Target (phage tail collar domain-containing protein, from a marine sediment metagenome): MLFVTGQIAIWSGAIVDIPAGWLLCDGTLGTPNLRDRFVQGAGDSFVPDATGGANSHVHTFTSNGHSHTLSFVGPKVIDAPGAFGAGDTTTNPDTGTVDSDANIPPFHALAFIMKD
Starting binder (a minibinder of 94 residues): SHMKERERVIREIIREYLREAEKGELSNEDIIRNLVEKYEGRASLSASEVQSILLNALLLRKSGKSPKEIERLIIRGAREKMREEERELKEANQ

Predicted starting complex, target first:
Amino acid sequence: MLFVTGQIAIWSGAIVDIPAGWLLCDGTLGTPNLRDRFVQGAGDSFVPDATGGANSHVHTFTSNGHSHTLSFVGPKVIDAPGAFGAGDTTTNPDTGTVDSDANIPPFHALAFIMKD
Amino acid sequence: SHMKERERVIREIIREYLREAEKGELSNEDIIRNLVEKYEGRASLSASEVQSILLNALLLRKSGKSPKEIERLIIRGAREKMREEERELKEANQ
Repeated sequence: MLFVTGQIAIWSGAIVDIPAGWLLCDGTLGTPNLRDRFVQGAGDSFVPDATGGANSHVHTFTSNGHSHTLSFVGPKVIDAPGAFGAGDTTTNPDTGTVDSDANIPPFHALAFIMKD
Repeated sequence: SHMKERERVIREIIREYLREAEKGELSNEDIIRNLVEKYEGRASLSASEVQSILLNALLLRKSGKSPKEIERLIIRGAREKMREEERELKEANQ
């Protein structure tokens, strides 16, 4: 009675405990897929259901008057295959510190549910 | 066709969930875990897709829908998704 079909709410419980009459917003049964996504306000630059944004970072890197593109955020702290960036090996190599400290903002995941 | 095989497997998943839920011997978490393991990869269904089918069956049952209506609703959604994918593929080939 308090909610209409299509209204979206935030659910703090386990997914299997979602109340009767609600669906998880997983892209099925007419729900938008809101798993692993932030919600952008719509109504001006974005119409409802528009999607956008990216989690990837692309850095342009220039070394010794030459440039080449690194298409990753940075190496891990430990030595792993592919963790080293491309570079010119000289007596004074360019140090492109590709930020290996990807501080993910603290978050608390809650489910988005839609009134059926 | 690919759609028919996928639909057959989806119906099988739903029916097996409903049978296990009726027995009442396992929790919903355990039923879902077991069935995701059993059905992932069949008819090209991913673990995430099987889980979504099972969760929808659980929630629709909780809302009082009949087994027949549960199947109808979930299959309709799968058909719509397949048609959307076919349109996108045709547009990509232009």

The site on the target is made mostly of loops, Ala14 to Gly21 and Asp26 to Gly30, with the short strand Trp22 to Leu24 between them and Arg35 and Asp116 nearby. It offers greasy side chains (Ile15, Val16, Ile18, Leu23, Leu29) beside exposed backbone and the acidic Asp26.

The starting binder meets this surface mainly with helix 3. Its Leu55, Leu58 and Leu59 cover Ile15, Val16, and Ile18 with Leu23, respectively. Polar neighbors work between them: binder Ser52 hydrogen-bonds to Asp26, Asn56 to Thr28, Lys62 to the backbone of Val16 and Ile18, and Ser63 to the backbone of Gly21. Glu29 on helix 2 also rests against Val16.

Every statement about binding here, structures and outcomes alike, comes from computation and not from measurement. The starting binder was the first reference.

### L60F

This change on binder helix 3 made a far poorer predicted binder, and the reference stood. Leu60 had only light contact with target Leu23, Leu29 and Asp116. The model gave Phe60 no dependable position. The larger aromatic ring may be too bulky for this edge of the interface.

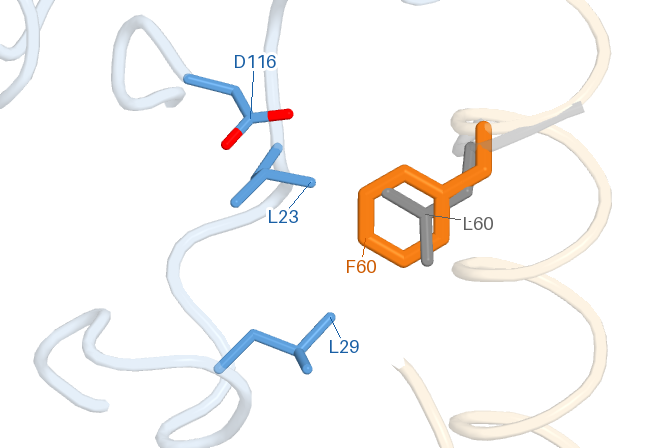
Close-up of L60F with target Leu23, Leu29 and Asp116; the old side chain is gray, the new one orange and the target's residues blue. Dashes in these pictures mark polar contacts in a single prediction; the text counts only contacts that most of the models share.

### L60G

At the same position, glycine also underperformed in silico by a wide margin, so Leu60 was retained. Glycine has no side chain with which to keep even the light contacts to target Leu23, Leu29 and Asp116, and its placement was uncertain. Taken with L60F, this suggests that a medium-sized greasy residue fits best here.

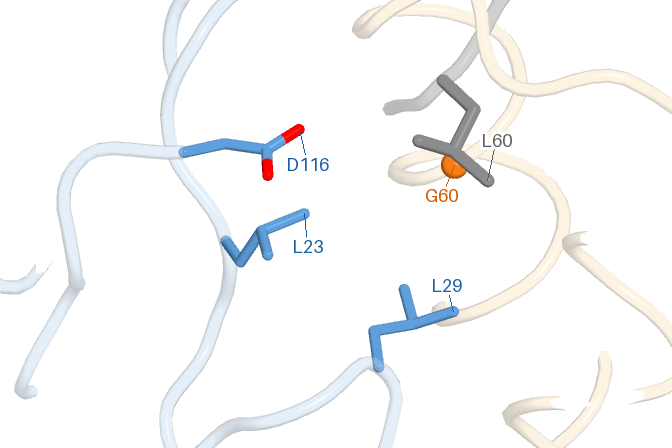
Close-up of L60G with target Leu23, Leu29 and Asp116.

### N56T

Predicted affinity was far lower with this change in the middle of binder helix 3, and the reference did not move. Asn56 hydrogen-bonded to target Thr28 and lay against Leu29. Threonine is also polar, but it is smaller and lacks the amide group, which may be why the model could not place it reliably.

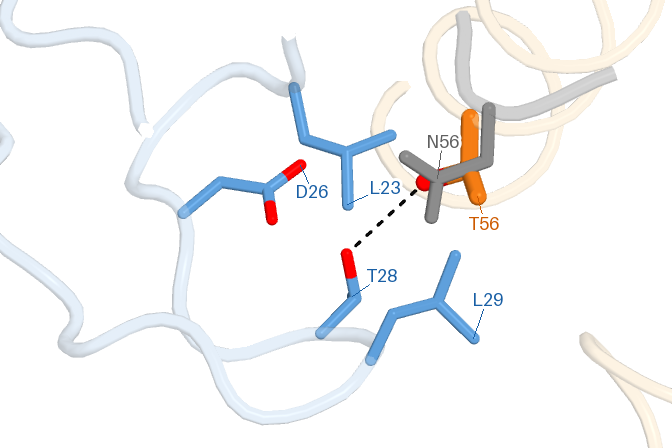
Close-up of N56T with target Leu23, Asp26, Thr28 and Leu29.

### I74A

The variant came out behind in the prediction, by a plain rather than a large margin, and was not carried forward. Ile74, on binder helix 4, only brushed target Leu29. Alanine kept no lasting contact with the target. Its smaller side chain probably gives up what little greasy surface Ile74 offered.

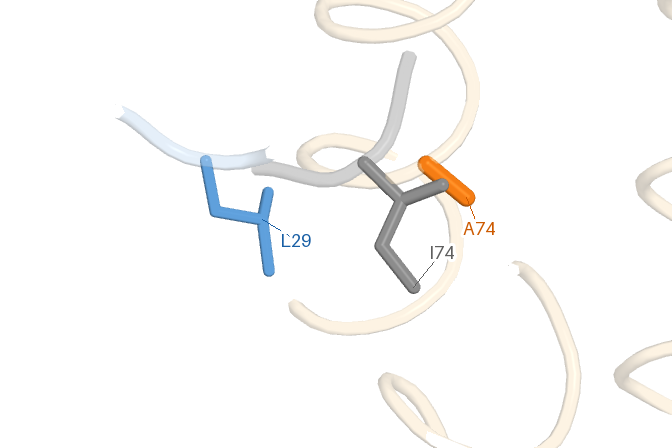
Close-up of I74A with target Leu29.

### K62M

Swapping this helix 3 lysine for methionine gave a much poorer predicted binder; the reference kept Lys62. The lysine side chain hydrogen-bonded to the backbone of target Val16 and Ile18 while also lying along Ala20. Methionine has similar length but no charge and no comparable hydrogen-bonding group, a likely reason for the loss. Its modelled position was not trustworthy.

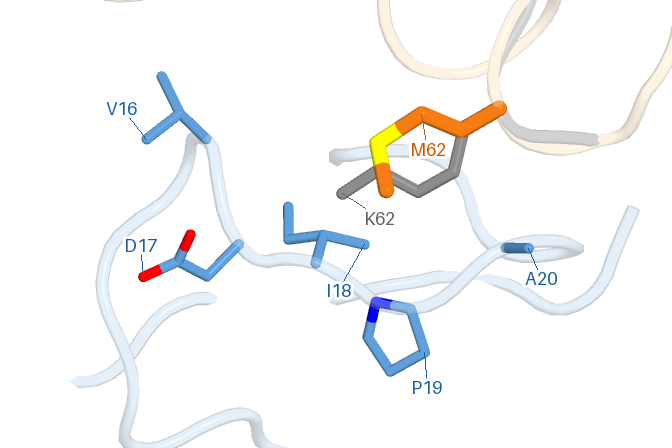
Close-up of K62M, laid onto the earlier design's pose, with target Val16, Asp17, Ile18, Pro19 and Ala20.

### L59V

In silico, this variant fell far behind the reference, which went forward unaltered. Leu59 sat on binder helix 3 against target Ile18 and Leu23. Valine is equally greasy but smaller, so it probably fills the space between those two residues less well. The model did not settle on a clear position for it.

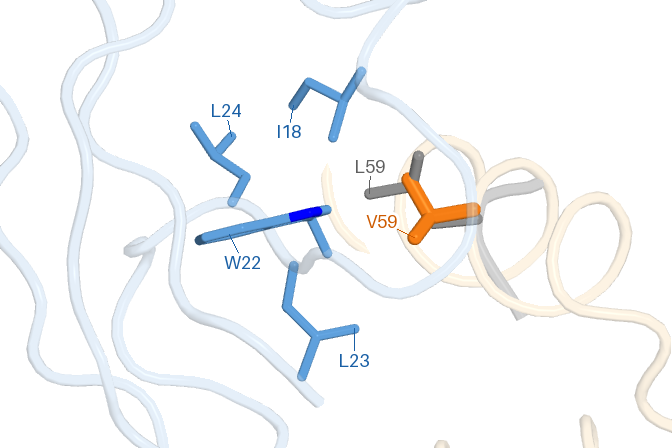
Close-up of L59V with target Ile18, Trp22, Leu23 and Leu24.

### L73G

Predicted affinity was lower, plainly but not drastically, and Leu73 stayed. This helix 4 residue had only slight contact with target Leu29. Glycine removes the side chain altogether, and it can also loosen a helix, so the cost may lie partly within the binder itself. The contacts alone cannot separate the two.

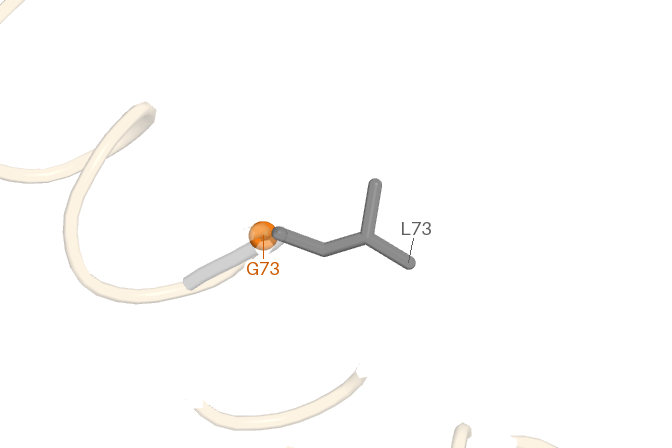
Close-up of L73G, where no target residue is close enough to be drawn.

### L59F

This variant outperformed the reference in silico by a clear margin and became the new reference. Phe59 kept the contacts of Leu59 with target Ile18 and Leu23 and added Leu24. The larger aromatic side chain probably covers more of this greasy patch, which agrees with the loss predicted for the smaller valine.

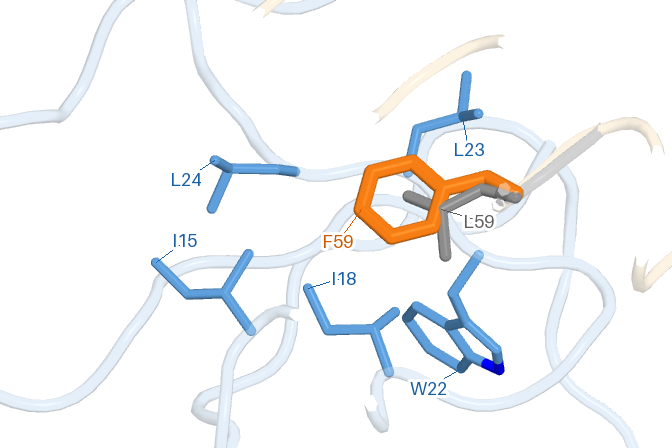
Close-up of L59F with target Ile15, Ile18, Trp22, Leu23 and Leu24.

### N56M

Tested on the reference carrying Phe59, this change was predicted to bind far less well and was dropped. Asn56 still bonded to target Thr28 and touched Leu29. Methionine could suit Leu29, but it cannot replace the amide's hydrogen bond to Thr28, which probably outweighs any greasy gain. Its position was not resolved with confidence.

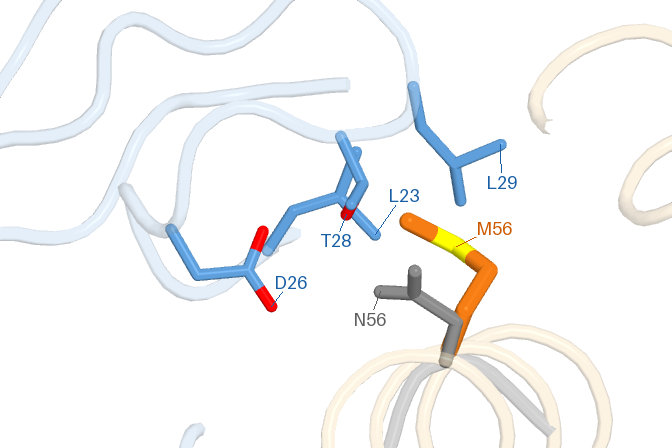
Close-up of N56M, laid onto the earlier design's pose, with target Leu23, Asp26, Thr28 and Leu29.

### N56Q

Glutamine came out behind in the prediction too, though by less than methionine or threonine, and Asn56 remained in the reference. Gln56 touched target Thr28 and Leu29 but lost the hydrogen bond to Thr28. Elsewhere, binder Leu60 moved closer to Leu29, while Ser52 lost its bond to Asp26 and Ser63 its bond to the backbone of Gly21. The amide group was kept, so the extra length is the likely problem.

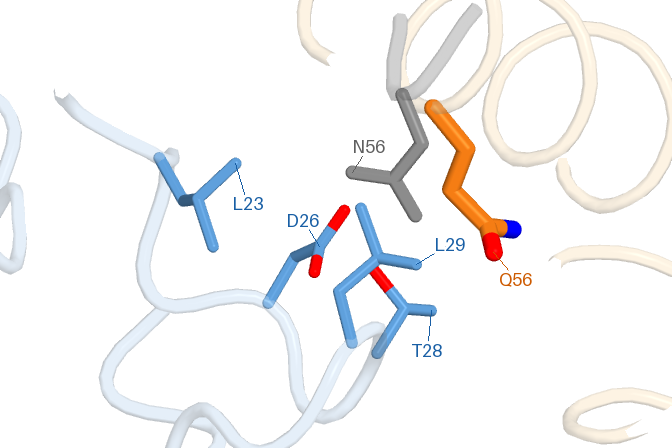
Close-up of N56Q with target Leu23, Asp26, Thr28 and Leu29.

### L58K

This variant was a far poorer predicted binder, leaving the reference as it was. Leu58, on helix 3, rested against target Val16. Lysine puts a charge where a greasy side chain met another, a poor match in the absence of a new partner. The model showed no reliable placement for it.

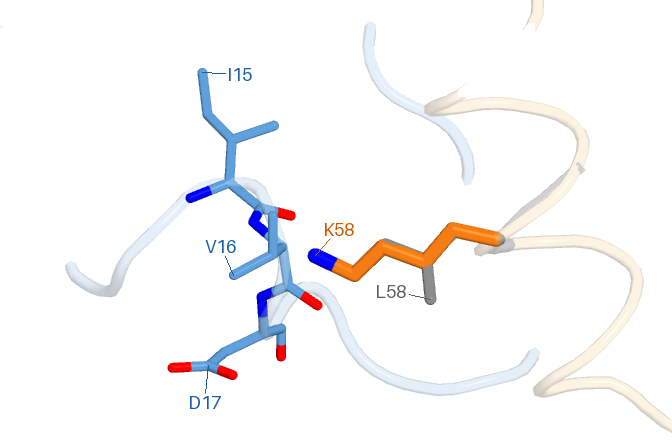
Close-up of L58K, laid onto the earlier design's pose, with target Ile15, Val16 and Asp17.

### F59S

Replacing the newly adopted phenylalanine with serine brought a large drop in predicted affinity, and Phe59 was kept. Phe59 covered target Ile18, Leu23 and Leu24. Serine is small and polar, so it can neither fill that space nor offer much greasy surface, and its own position was left unclear.

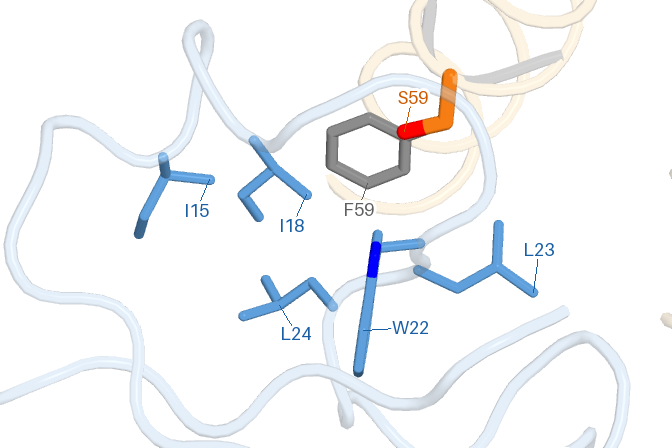
Close-up of F59S with target Ile15, Ile18, Trp22, Leu23 and Leu24.

### G77K

With lysine at this helix 4 position, the variant finished far behind in the prediction, and Gly77 was retained. Gly77 had been only just within reach of target Leu29, whereas Lys77 lay against it. That added contact did not help, and nothing in the modelled contacts explains so large a loss.

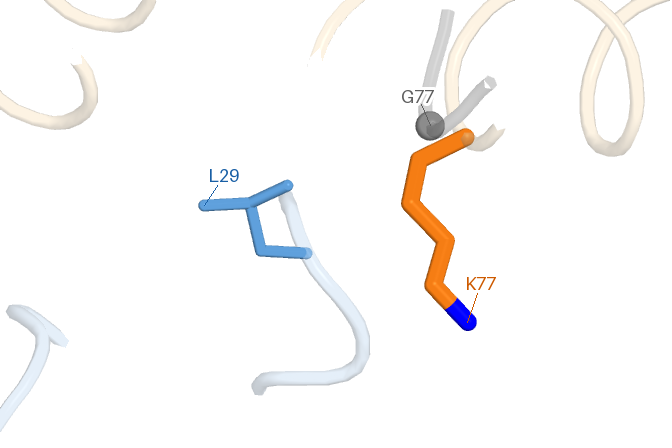
Close-up of G77K with target Leu29.

### L58F

Phenylalanine in place of this helix 3 leucine underperformed in silico by a large margin; the reference was unaffected. Leu58 rested on target Val16, and the model could not place Phe58 there convincingly. Phenylalanine is greasy as well, so polarity is not the issue. Its bulk probably is, unlike at position 59.

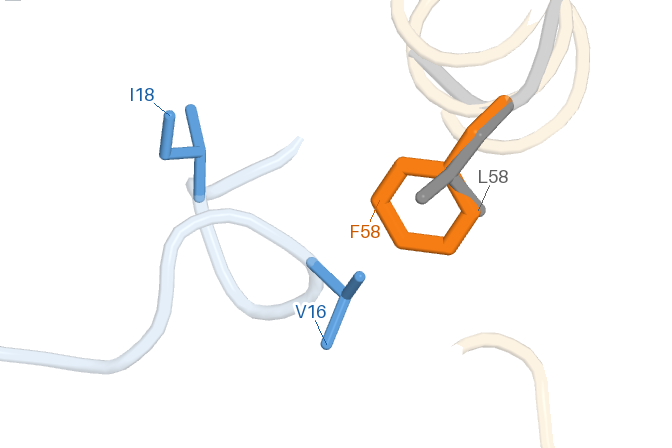
Close-up of L58F, laid onto the earlier design's pose, with target Val16 and Ile18.

### K62F

The variant was predicted to be a much weaker binder, and Lys62 stayed in the reference. Its side chain bonded to the backbone of target Val16 and Ile18 and lay along Ala20. Phenylalanine, like methionine before it, is greasy and cannot supply those hydrogen bonds. It too lacked a dependable modelled position.

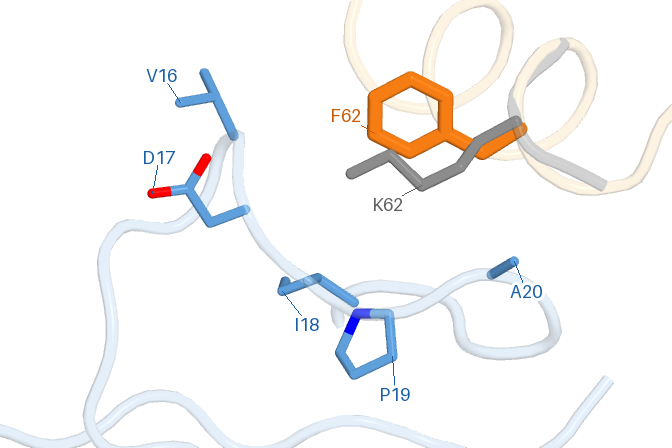
Close-up of K62F, laid onto the earlier design's pose, with target Val16, Asp17, Ile18, Pro19 and Ala20.

### I74M

Predicted affinity was far lower with methionine on helix 4, so Ile74 was kept. Ile74 made only faint contact with target Leu29, and Met74 held no stable contact at all. Methionine is greasy too, so loss of greasy character does not account for the result, and such a small contact hardly explains its size.

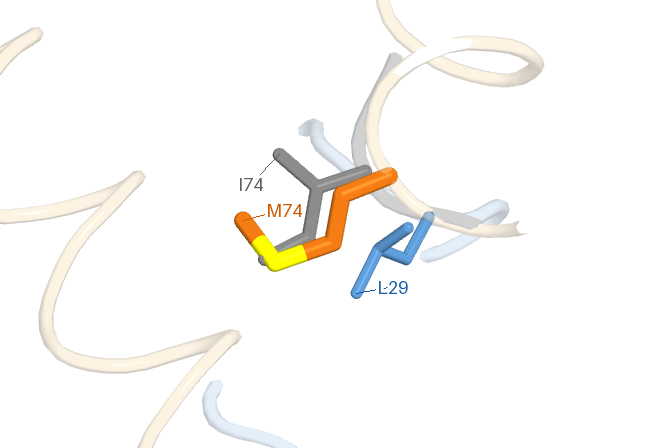
Close-up of I74M with target Leu29.

### G77D

Aspartate at this helix 4 position came out clearly ahead in the prediction, and the variant became the reference. Where Gly77 had only grazed target Leu29, the Asp77 side chain hydrogen-bonded to the backbone of Leu29 and lay against Thr28 and Leu29. Binder Lys81 also gained a hydrogen bond to the backbone of Gly27. Lysine at 77 had reached Leu29 as well, so the acidic group and its new bond, rather than mere contact, probably made the difference.

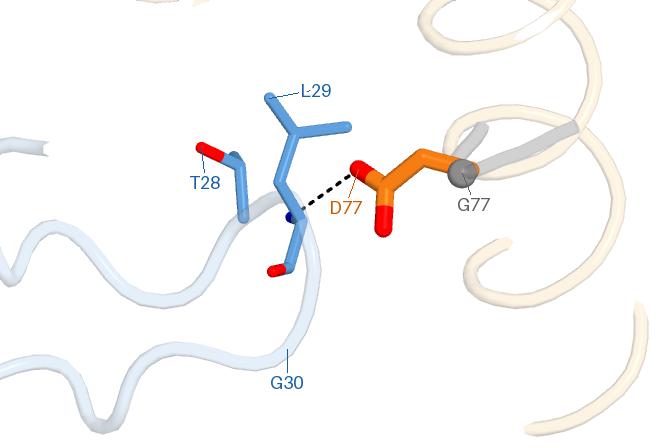
Close-up of G77D with target Thr28, Leu29 and Gly30.

### The best design

The best design overall carries L59F + G77D and is predicted to bind far better than the starting binder.

Final binder: SHMKERERVIREIIREYLREAEKGELSNEDIIRNLVEKYEGRASLSASEVQSILLNALFLRKSGKSPKEIERLIIRDAREKMREEERELKEANQ

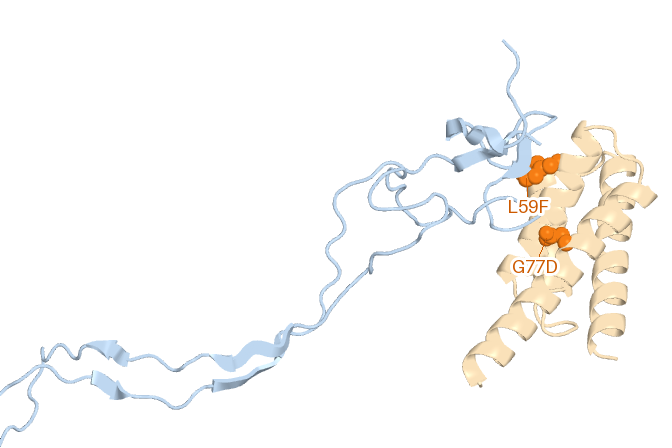
The whole final complex, with the target in pale blue, the binder in pale orange and the side chains that differ from the start as orange spheres.

### What this target wants from a binder

The predictions favor a helix that lays greasy side chains of well-chosen size on the target's loops and strand. Position 59 carries much of this: phenylalanine did best over Ile18, Leu23 and Leu24, leucine was weaker, and valine and serine did badly. Size has limits nearby. Leucine was favored at 58, against Val16, over both lysine and phenylalanine, and at 60 over both glycine and phenylalanine.

Polar positions among these look just as demanding. Position 56 favors asparagine, which bonds to Thr28 and touches Leu29; threonine, methionine and glutamine were all predicted to be worse. Position 62 favors lysine, whose side chain reaches the backbone of Val16 and Ile18; greasy replacements lost heavily.

On helix 4, position 77 favors a short acidic side chain that bonds to the backbone of Leu29, and lysine there is best avoided. Leu73 and Ile74 are better left alone, although their light contacts do not fully show why.

Ser52, Leu55 and Ser63 also touch the target in the final model, facing Asp26, Ile15 and the backbone of Gly21. None was varied directly, so their importance is only suggested.